# Side-chain swaps in an antibody against ribonuclease P protein

The target is the ribonuclease P protein component from Bacteria candidate phyla: MLAKENRLKKKNDFARVMASGGMAGGPWLVLRFVKNQLEVSRAGFVCSKKTAKRAVDRNRIKRQLRESMRRVWLEMATGYDLVLIVRTPLMGQPFDEIQAALEKLLKKARLLKNNN

The starting antibody Fv, with its heavy chain (HC) and light chain (LC) each numbered sequentially: VH: EVQLQESGPSLVKPSQTLSLTCSVTGDSLTSAGWSWIRKFPGNKLEYMGYITRRRPPEYHPSLKSRISITRDTSKNQYYLQLNSVTTEDTATYYCARMGDGYWGQGTSVTVSS VL: DIVLTQSPATLSVTPGDSVSLSCRASQSIGLELHWYQQKSHESPRLLIKYASESMSGIPSRFSGSGSGTDFTLSINSVETEDFGMYFCQQILSDPYTFGGGTKLEIK

Backbone model:
């Protein structure tokens, strides 16, 4: 699980990232990201009822994304607030594919320390 | 409560290097980003650059060739060095903690022959 | 560089008046705008972060609004301690530029 200080939680912080942030899109996920003036990065996860009707399914994909982000966290640029938005094709995919999709998106957004 | 204090010379000759120190108490340099801002005569503010723990310093493009921001975490101080100054560098210089608006009192620097 | 244009440059008012100070960005900055107050012989004080979020201890008569390119700092019923300079700053991208300021002065 992602550490407490690395979780984006406040409604206003989500709204800020959505209003101000850059965007990188893929078939399974959309990433929004903006500098936060902190020493740490923070990540939040969105899965709407339109994407998955059942709360158990929404909670499951959010847990999988949090674990995927935790595994890449040391390779992440610092000082960004990120929002990851789940798209319908991501639902039900194997964890390894979810993690690969996340890493590809972070590279596309140039949010990895060694972004070669 | 965090406090920042600028120190350094109040008068510098053209073509010389301006060197300023920001001393920080009540917080660690490694917990935040730290910036230098200057205020020109006529009340214009310029964000000069900043330093963080994990990234190289970022500088205003117009200053990039002659500015350096460094730190000494053991003294809890960070520094501004501005090379090849001209009279246009006359300003009040502030240090500040990023993100929450804690600024030092400022130090007035005049560049004059 | 993102340019911030503040208007008016000077605003002369009587205590008790309500005023609006404008900051316009040369390109969209979302909500990435701070408002500062600087009184004579003092350091700048952060009033509003991220366009509308008031800092702790700021009187409720101060409020911020706007997004994108157009931002407003409102002061409802100006008090004598409010006179001084007001600056906006964008924090979307380096360099984190400031506006030219609005001087709020007694009429």
């Amino acid at each position: 699980m992602l550490a407490k200080e690395n979780r984006l939680k406040k409604k206003n912080d989500f709204a800020r990232v959505m209003a101000s942030g850059g965007m990188a899109g893929g078939p399974w996920l959309v990433l929004r990201f903006v500098k936060n003036q902190l020493e740490v990065s923070r990540a939040g996860f969105v899965c709407s009822k339109k994407t998955a009707k059942r709360a158990v399914d929404r909670n499951r994909i959010k847990r999988q994304l949090r674990e995927s982000m935790r595994r890449v966290w040391l390779e992440m640029a610092t000082g960004y607030d990120l929002v990851l938005i789940v798209r319908t094709p991501l639902m039900g995919q194997p964890f390894d594919e979810i993690q690969a999709a996340l890493e590809k998106l972070l590279k596309k957004a140039r949010l990895l320390k060694n972004n070669n | 409560e965090v406090q920042l204090q600028e120190s350094g010379p109040s008068l510098v000759k053209p073509s010389q290097t301006l060197s300023l120190t920001c001393s920080v108490t009540g917080d660690s340099l490694t917990s935040a980003g730290w910036s230098w801002i200057r205020k020109f005569p006529g009340n214009k503010l310029e964000y000069m650059g900043y330093i963080t723990r994990r990234r190289p310093p970022e500088y205003h493009p117009s200053l990039k060739s002659r500015i350096s921001i460094t730190r000494d975490t053991s003294k809890n101080q960070y520094y501004l060095q501005l090379n090849s100054v001209t009279t246009e560098d006359t300003a009040t210089y502030y240090c500040a903690r990023m993100g929450d608006g804690y600024w030092g009192q400022g130090t007035s620097v005049t560049v004059s022959s | 560089d993102i340019v911030l244009t503040q208007s008016p440059a000077t605003l002369s008012v009587t205590p008790g008046d309500s005023v609006s100070l404008s900051c316009r960005a040369s390109q969209s900055i979302g909500l990435e705008l701070h408002w500062y107050q600087q009184k004579s012989h003092e350091s700048p004080r952060l009033l509003i972060k991220y366009a509308s979020e008031s800092m702790s201890g700021i009187p409720s008569r101060f409020s911020g609004s706007g997004s994108g390119t157009d931002f407003t700092l409102s002061i409802n019923s100006v008090e004598t301690e409010d006179f001084g300079m007001y600056f906006c700053q964008q924090i979307l991208s380096d360099p984190y530029t400031f506006g030219g300021g609005t001087k709020l002065e007694i009429k």

All structures and binding effects here are computed, not measured, and may be mistaken.

1. HC Gly99Arg + LC Tyr50Lys replaces a glycine that grazes target Gln37 and a tyrosine that rests against target Arg16. Compared with the starting design, the pair produces far looser predicted binding. No reliable bound structure emerges, so the new contacts are unknown. Lysine may repel Arg16, or arginine may not fit where glycine sits.

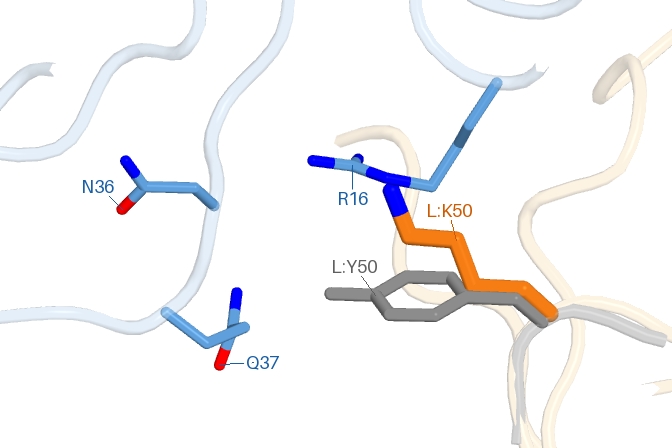
LC Tyr50Lys overlaid on the earlier pose, with the old side chain gray, the new one orange, and target Arg16, Asn36 and Gln37 blue. Dashes in these pictures mark polar contacts in a single prediction; the description keeps to bonds found in a majority of the models.

2. HC Gly101Gln + LC Leu92Phe changes a glycine with no steady contact and a leucine that brushes target Ser20 and Val34. Carrying both, the binder is expected to attach more firmly, and this mutant becomes the running best. HC Gln101 hydrogen-bonds to target Gln37, while LC Phe92 only skims Ser20. Elsewhere, LC Glu32 loses its packing against Val34, and LC Glu53 ends up near the similarly charged target Asp13. The new hydrogen bond is a plausible source of the gain, though neither swap is tested alone.

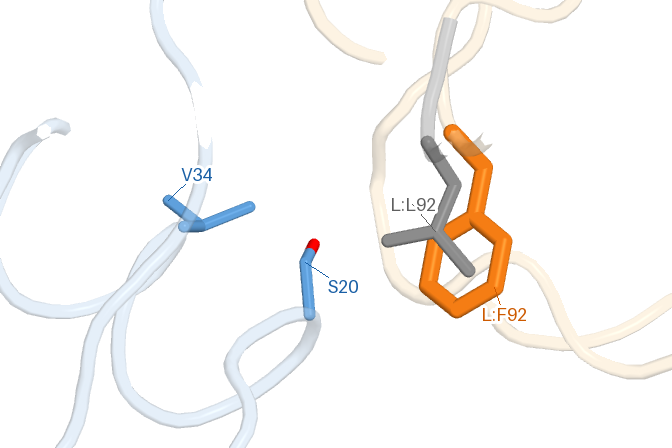
LC Leu92Phe beside target Ser20 and Val34.

3. HC Ser31Asp + HC Met98Gln alters residues that lightly touch target Glu39 and Gln37, respectively. In simulations, this mutant is predicted to bind far less favorably than the running best. Its placement is uncertain, but aspartate could repel Glu39, and polar glutamine may be a poor substitute for greasy methionine.

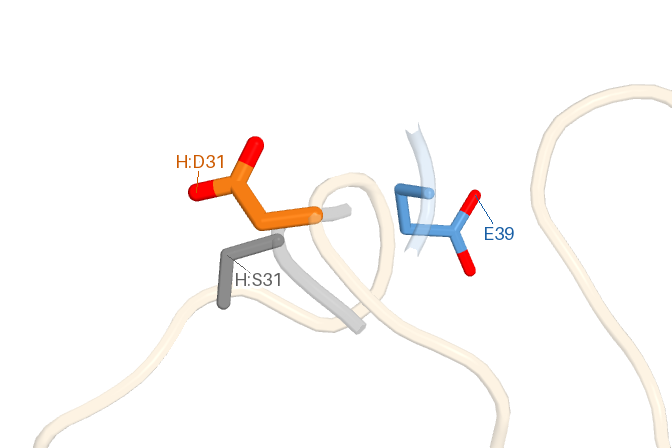
HC Ser31Asp overlaid on the earlier pose near target Glu39.

4. HC Thr52Asp + LC Glu53Leu replaces a threonine that grazes target Glu39 and a glutamate lying against target Asn12, close to Asp13. The swaps produce much looser modelled binding than the running best, with no dependable pose. Removing a negative charge near Asp13 looks helpful on paper, but adding one beside Glu39 may cost more.

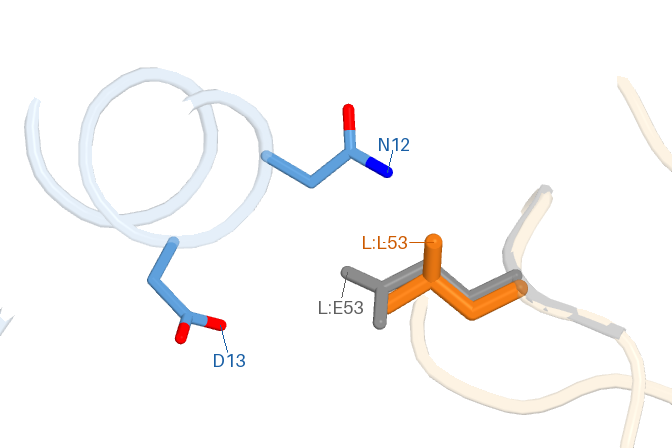
LC Glu53Leu overlaid on the earlier pose near target Asn12 and Asp13.

5. HC Leu29Ile + HC Arg53Lys changes a leucine with no lasting target contact and an arginine whose backbone hydrogen-bonds to target Glu39. With these swaps, the binder is predicted to hold on more firmly, and both are carried forward. The lysine keeps the backbone bond, the isoleucine still makes no steady contact, and HC Arg55 now sits near another positive charge, target Lys35. These contacts do not explain the improvement.

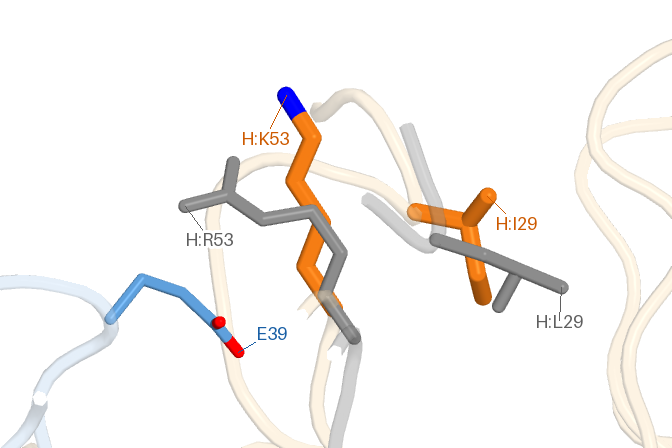
HC Arg53Lys and HC Leu29Ile with target Glu39.

6. HC Thr52Asn + LC Tyr96Leu alters the threonine beside target Glu39 and a tyrosine that hydrogen-bonds to target Gln37. In the modelled complex, the mutant binds much less favorably than the running best. There is no trustworthy structure to inspect, but leucine lacks tyrosine's hydroxyl, so losing the Gln37 bond is a likely cost. The asparagine may contribute too.

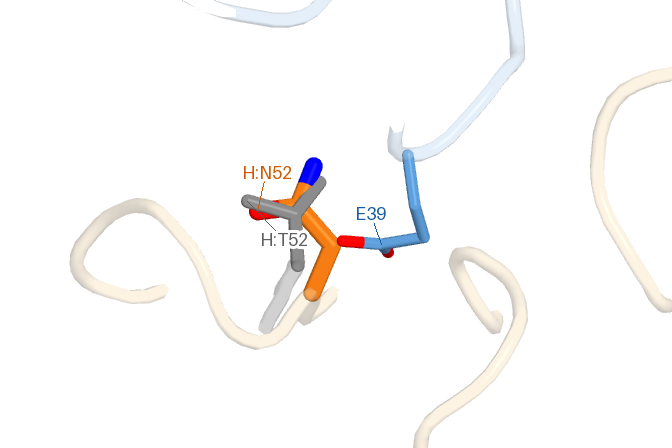
HC Thr52Asn beside target Glu39.

7. HC Gly99Arg + LC Gly30Glu replaces two glycines, the first just reaching target Gln37 and the second target Ala19 and Ser20. Against the running best, this produces far looser computed binding, without a settled pose. Glycine fits tight spaces and permits unusual backbone angles, so a long, charged side chain could disturb either loop.

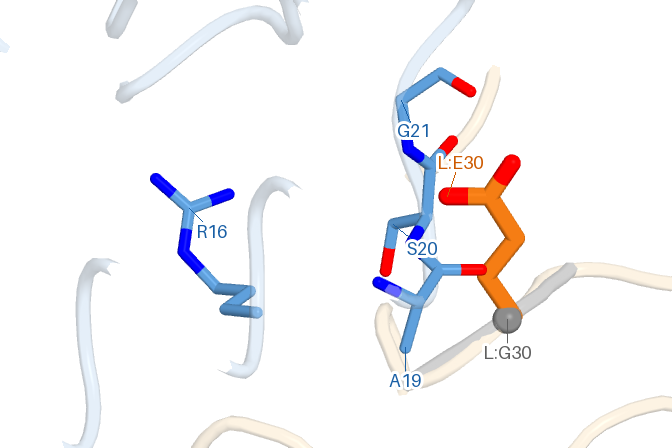
LC Gly30Glu overlaid on the earlier pose near target Arg16, Ala19, Ser20 and Gly21.

8. HC Ala32Ser + HC Thr52Leu changes two residues that each brush target Glu39. Carrying them, the binder is expected to attach far less firmly than the running best, and its contacts cannot be assigned. Aspartate, asparagine and leucine at HC 52 have now all accompanied large losses. Threonine's compact, branched shape may matter, although each mutant includes a second swap.

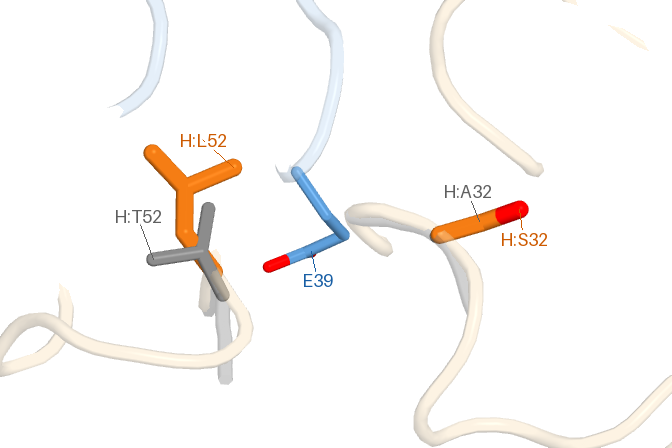
HC Thr52Leu and HC Ala32Ser overlaid on the earlier pose near target Glu39.

9. HC Lys53Arg + LC Leu31Phe alters the lysine whose backbone bonds to target Glu39, and a leucine that nestles against target Arg16 and Ala19 while its backbone bonds to Ser20. In simulations, this mutant is predicted to bind far less favorably than the running best and finds no convincing position. Earlier designs dock with arginine at HC 53, so suspicion falls mainly on the phenylalanine, whose ring may crowd the target helix.

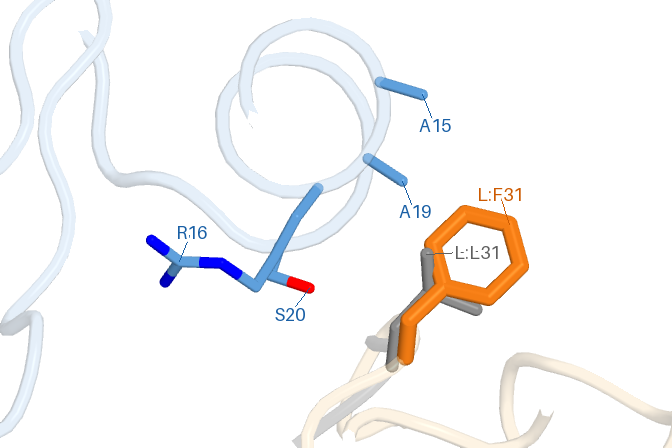
LC Leu31Phe beside target Ala15, Arg16, Ala19 and Ser20.

10. HC Arg54Tyr + LC Tyr96Arg replaces an arginine leaning on target Thr78 and the tyrosine bonded to target Gln37. The pair produces much looser predicted binding than the running best, leaving the geometry unresolved. A flexible, charged arginine may be unable to reproduce the tyrosine's fit at Gln37, and a rigid ring may suit the Thr78 contact poorly.

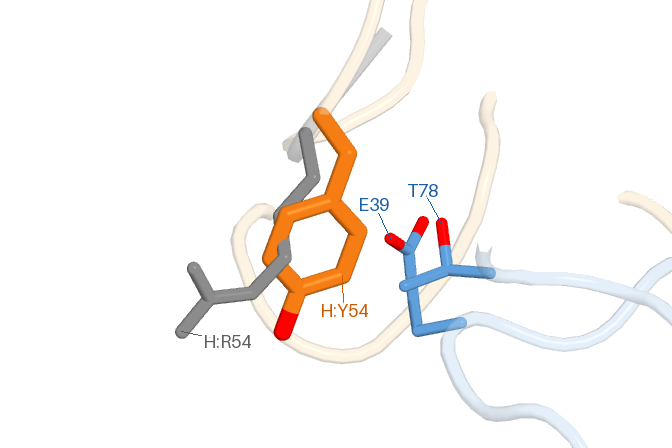
HC Arg54Tyr overlaid on the earlier pose near target Glu39 and Thr78.

11. HC Ser31Glu + HC Lys53Asn changes two neighbors of target Glu39, one touching it lightly and one bonding through its backbone. With both swaps, the binder is predicted to attach much less firmly than the running best. No clear pose results, but adding a negative charge and removing a positive one plausibly makes this region less welcoming to Glu39.

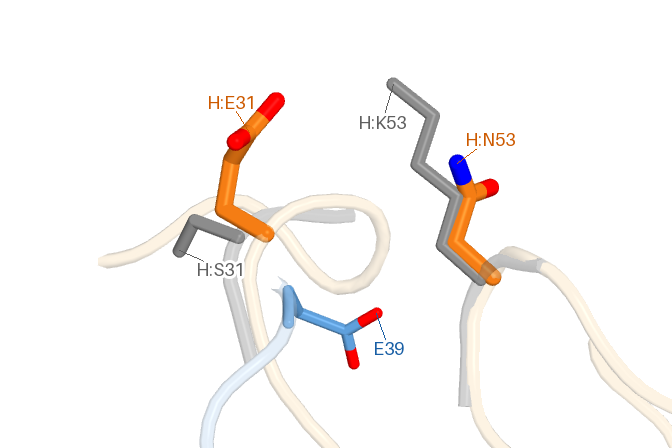
HC Ser31Glu and HC Lys53Asn overlaid on the earlier pose near target Glu39.

12. HC Arg55Tyr + HC Gly99Asn replaces the arginine near target Lys35 and the glycine next to target Gln37. In the computed complex, this mutant binds far less favorably than the running best, with no reliable contacts to read. Any relief of repulsion from Lys35 is apparently outweighed. Like both HC Gly99Arg mutants, it suggests that HC 99 has little spare room.

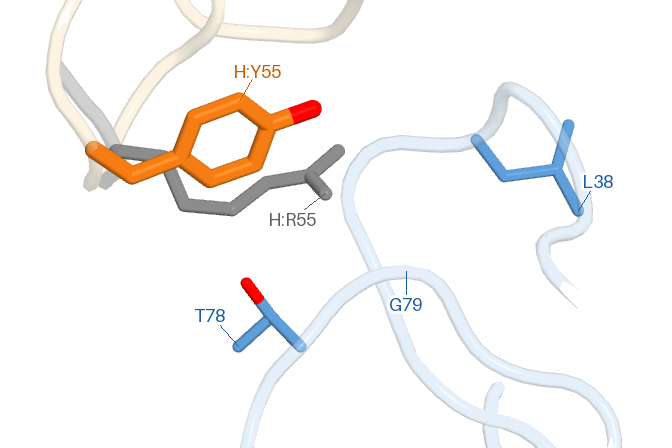
HC Arg55Tyr overlaid on the earlier pose near target Leu38, Thr78 and Gly79.

13. HC Ala32Tyr + LC Leu31Ile alters the alanine skimming target Glu39 and the leucine that meets target Arg16, Ala19 and Ser20. Compared with the running best, the swaps produce far looser modelled binding and an uncertain pose. Tyrosine may be too bulky beside Glu39, while isoleucine, which branches closer to the backbone than leucine, may sit awkwardly against the helix.

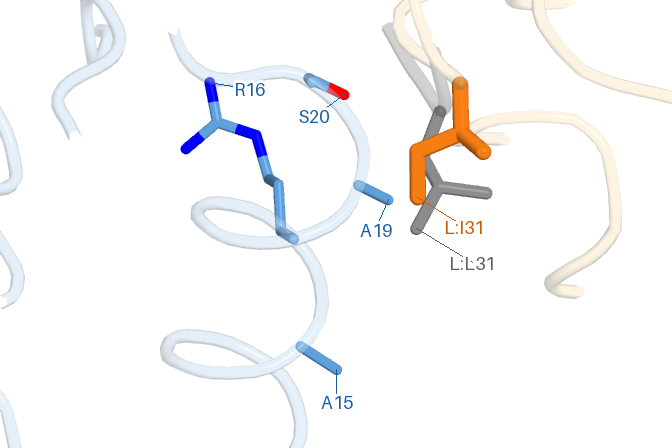
LC Leu31Ile beside target Ala15, Arg16, Ala19 and Ser20.

14. HC Tyr50Trp + HC Arg55Gly changes a tyrosine that grazes target Lys35 and the arginine near that same lysine. Carrying these, the binder is expected to hold on far less firmly than the running best, and it cannot be placed with confidence. Tryptophan could crowd its neighbors, while glycine gives up arginine's reach and may loosen the loop.

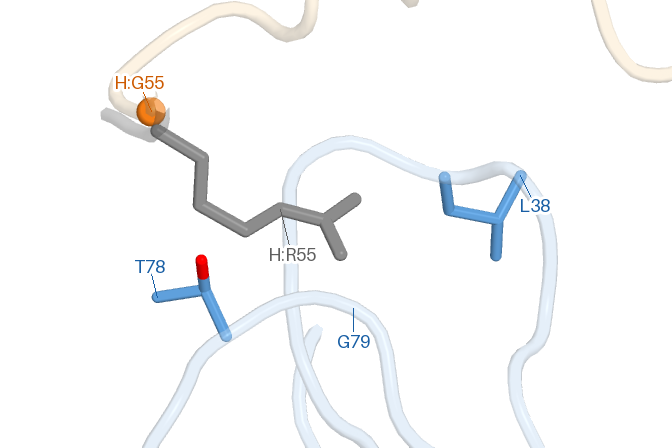
HC Arg55Gly overlaid on the earlier pose near target Leu38, Thr78 and Gly79.

15. LC Glu32Gln + LC Phe92Leu replaces a glutamate that forms a salt bridge with target Arg16 and a hydrogen bond with target Ser20, and a phenylalanine that skims Ser20. In simulations, this mutant is predicted to bind more favorably than the running best, and both swaps are kept. LC Gln32 hydrogen-bonds to Arg16 and the backbone of target Lys35, and lies against target Arg16, Ser20 and Val34. The restored LC Leu92 makes only light contacts. HC Thr52 now presses against target Glu39, and HC Arg55 trades its closeness to Lys35 for hydrogen bonds to target Thr78 and the Leu38 backbone. Unlike glutamate, glutamine can both donate and accept hydrogen bonds, which may repay the lost salt bridge, though the two swaps cannot be separated.

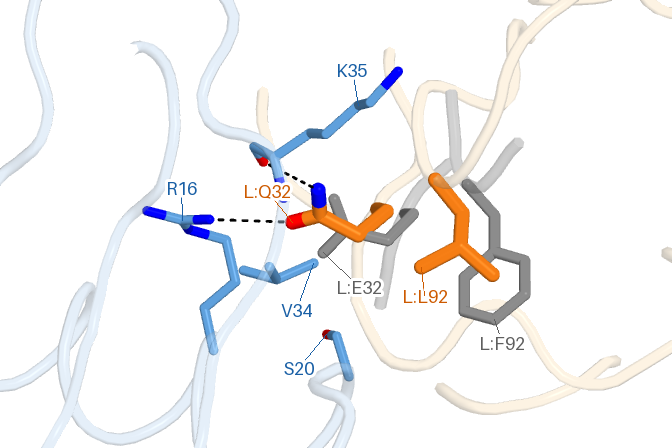
LC Glu32Gln and LC Phe92Leu beside target Arg16, Ser20, Val34 and Lys35.

The overall best design carries HC Leu29Ile + HC Arg53Lys + HC Gly101Gln + LC Glu32Gln and is predicted to bind far better than the start: VH: EVQLQESGPSLVKPSQTLSLTCSVTGDSITSAGWSWIRKFPGNKLEYMGYITKRRPPEYHPSLKSRISITRDTSKNQYYLQLNSVTTEDTATYYCARMGDQYWGQGTSVTVSS VL: DIVLTQSPATLSVTPGDSVSLSCRASQSIGLQLHWYQQKSHESPRLLIKYASESMSGIPSRFSGSGSGTDFTLSINSVETEDFGMYFCQQILSDPYTFGGGTKLEIK

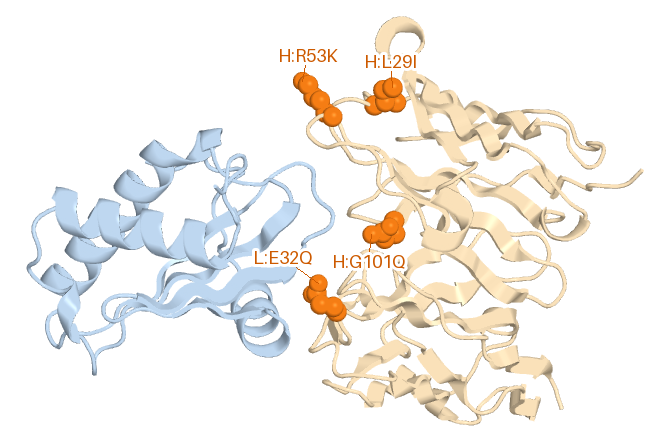
The final complex, with the target pale blue, the binder pale orange and the side chains that differ from the start as orange spheres.

The predictions favor a binder that surrounds the target's Gln37 to Glu39 loop with hydrogen bonds. Gln37 takes polar partners at HC Gln101 and LC Tyr96, with nonpolar support from HC Met98 and LC Ile91. Glu39 is held by the backbones of HC Gly33 and HC Lys53, with compact HC Thr52 alongside, while the long HC Arg55 reaches target Leu38 and Thr78.

Along the target helix bearing Arg16, Ala19 and Ser20, the models favor leucine at LC 31, a neutral amide at LC 32 and an aromatic ring at LC 50. Nearby, acidic LC Asp94 pairs with target Lys35.

The predictions disfavor acidic side chains near Glu39 at HC 31 or 52, larger residues at HC Ala32 or HC Gly99, and replacing HC Thr52, HC Arg55, LC Leu31 or LC Tyr96. Because every mutant pairs two swaps, these preferences remain inferences.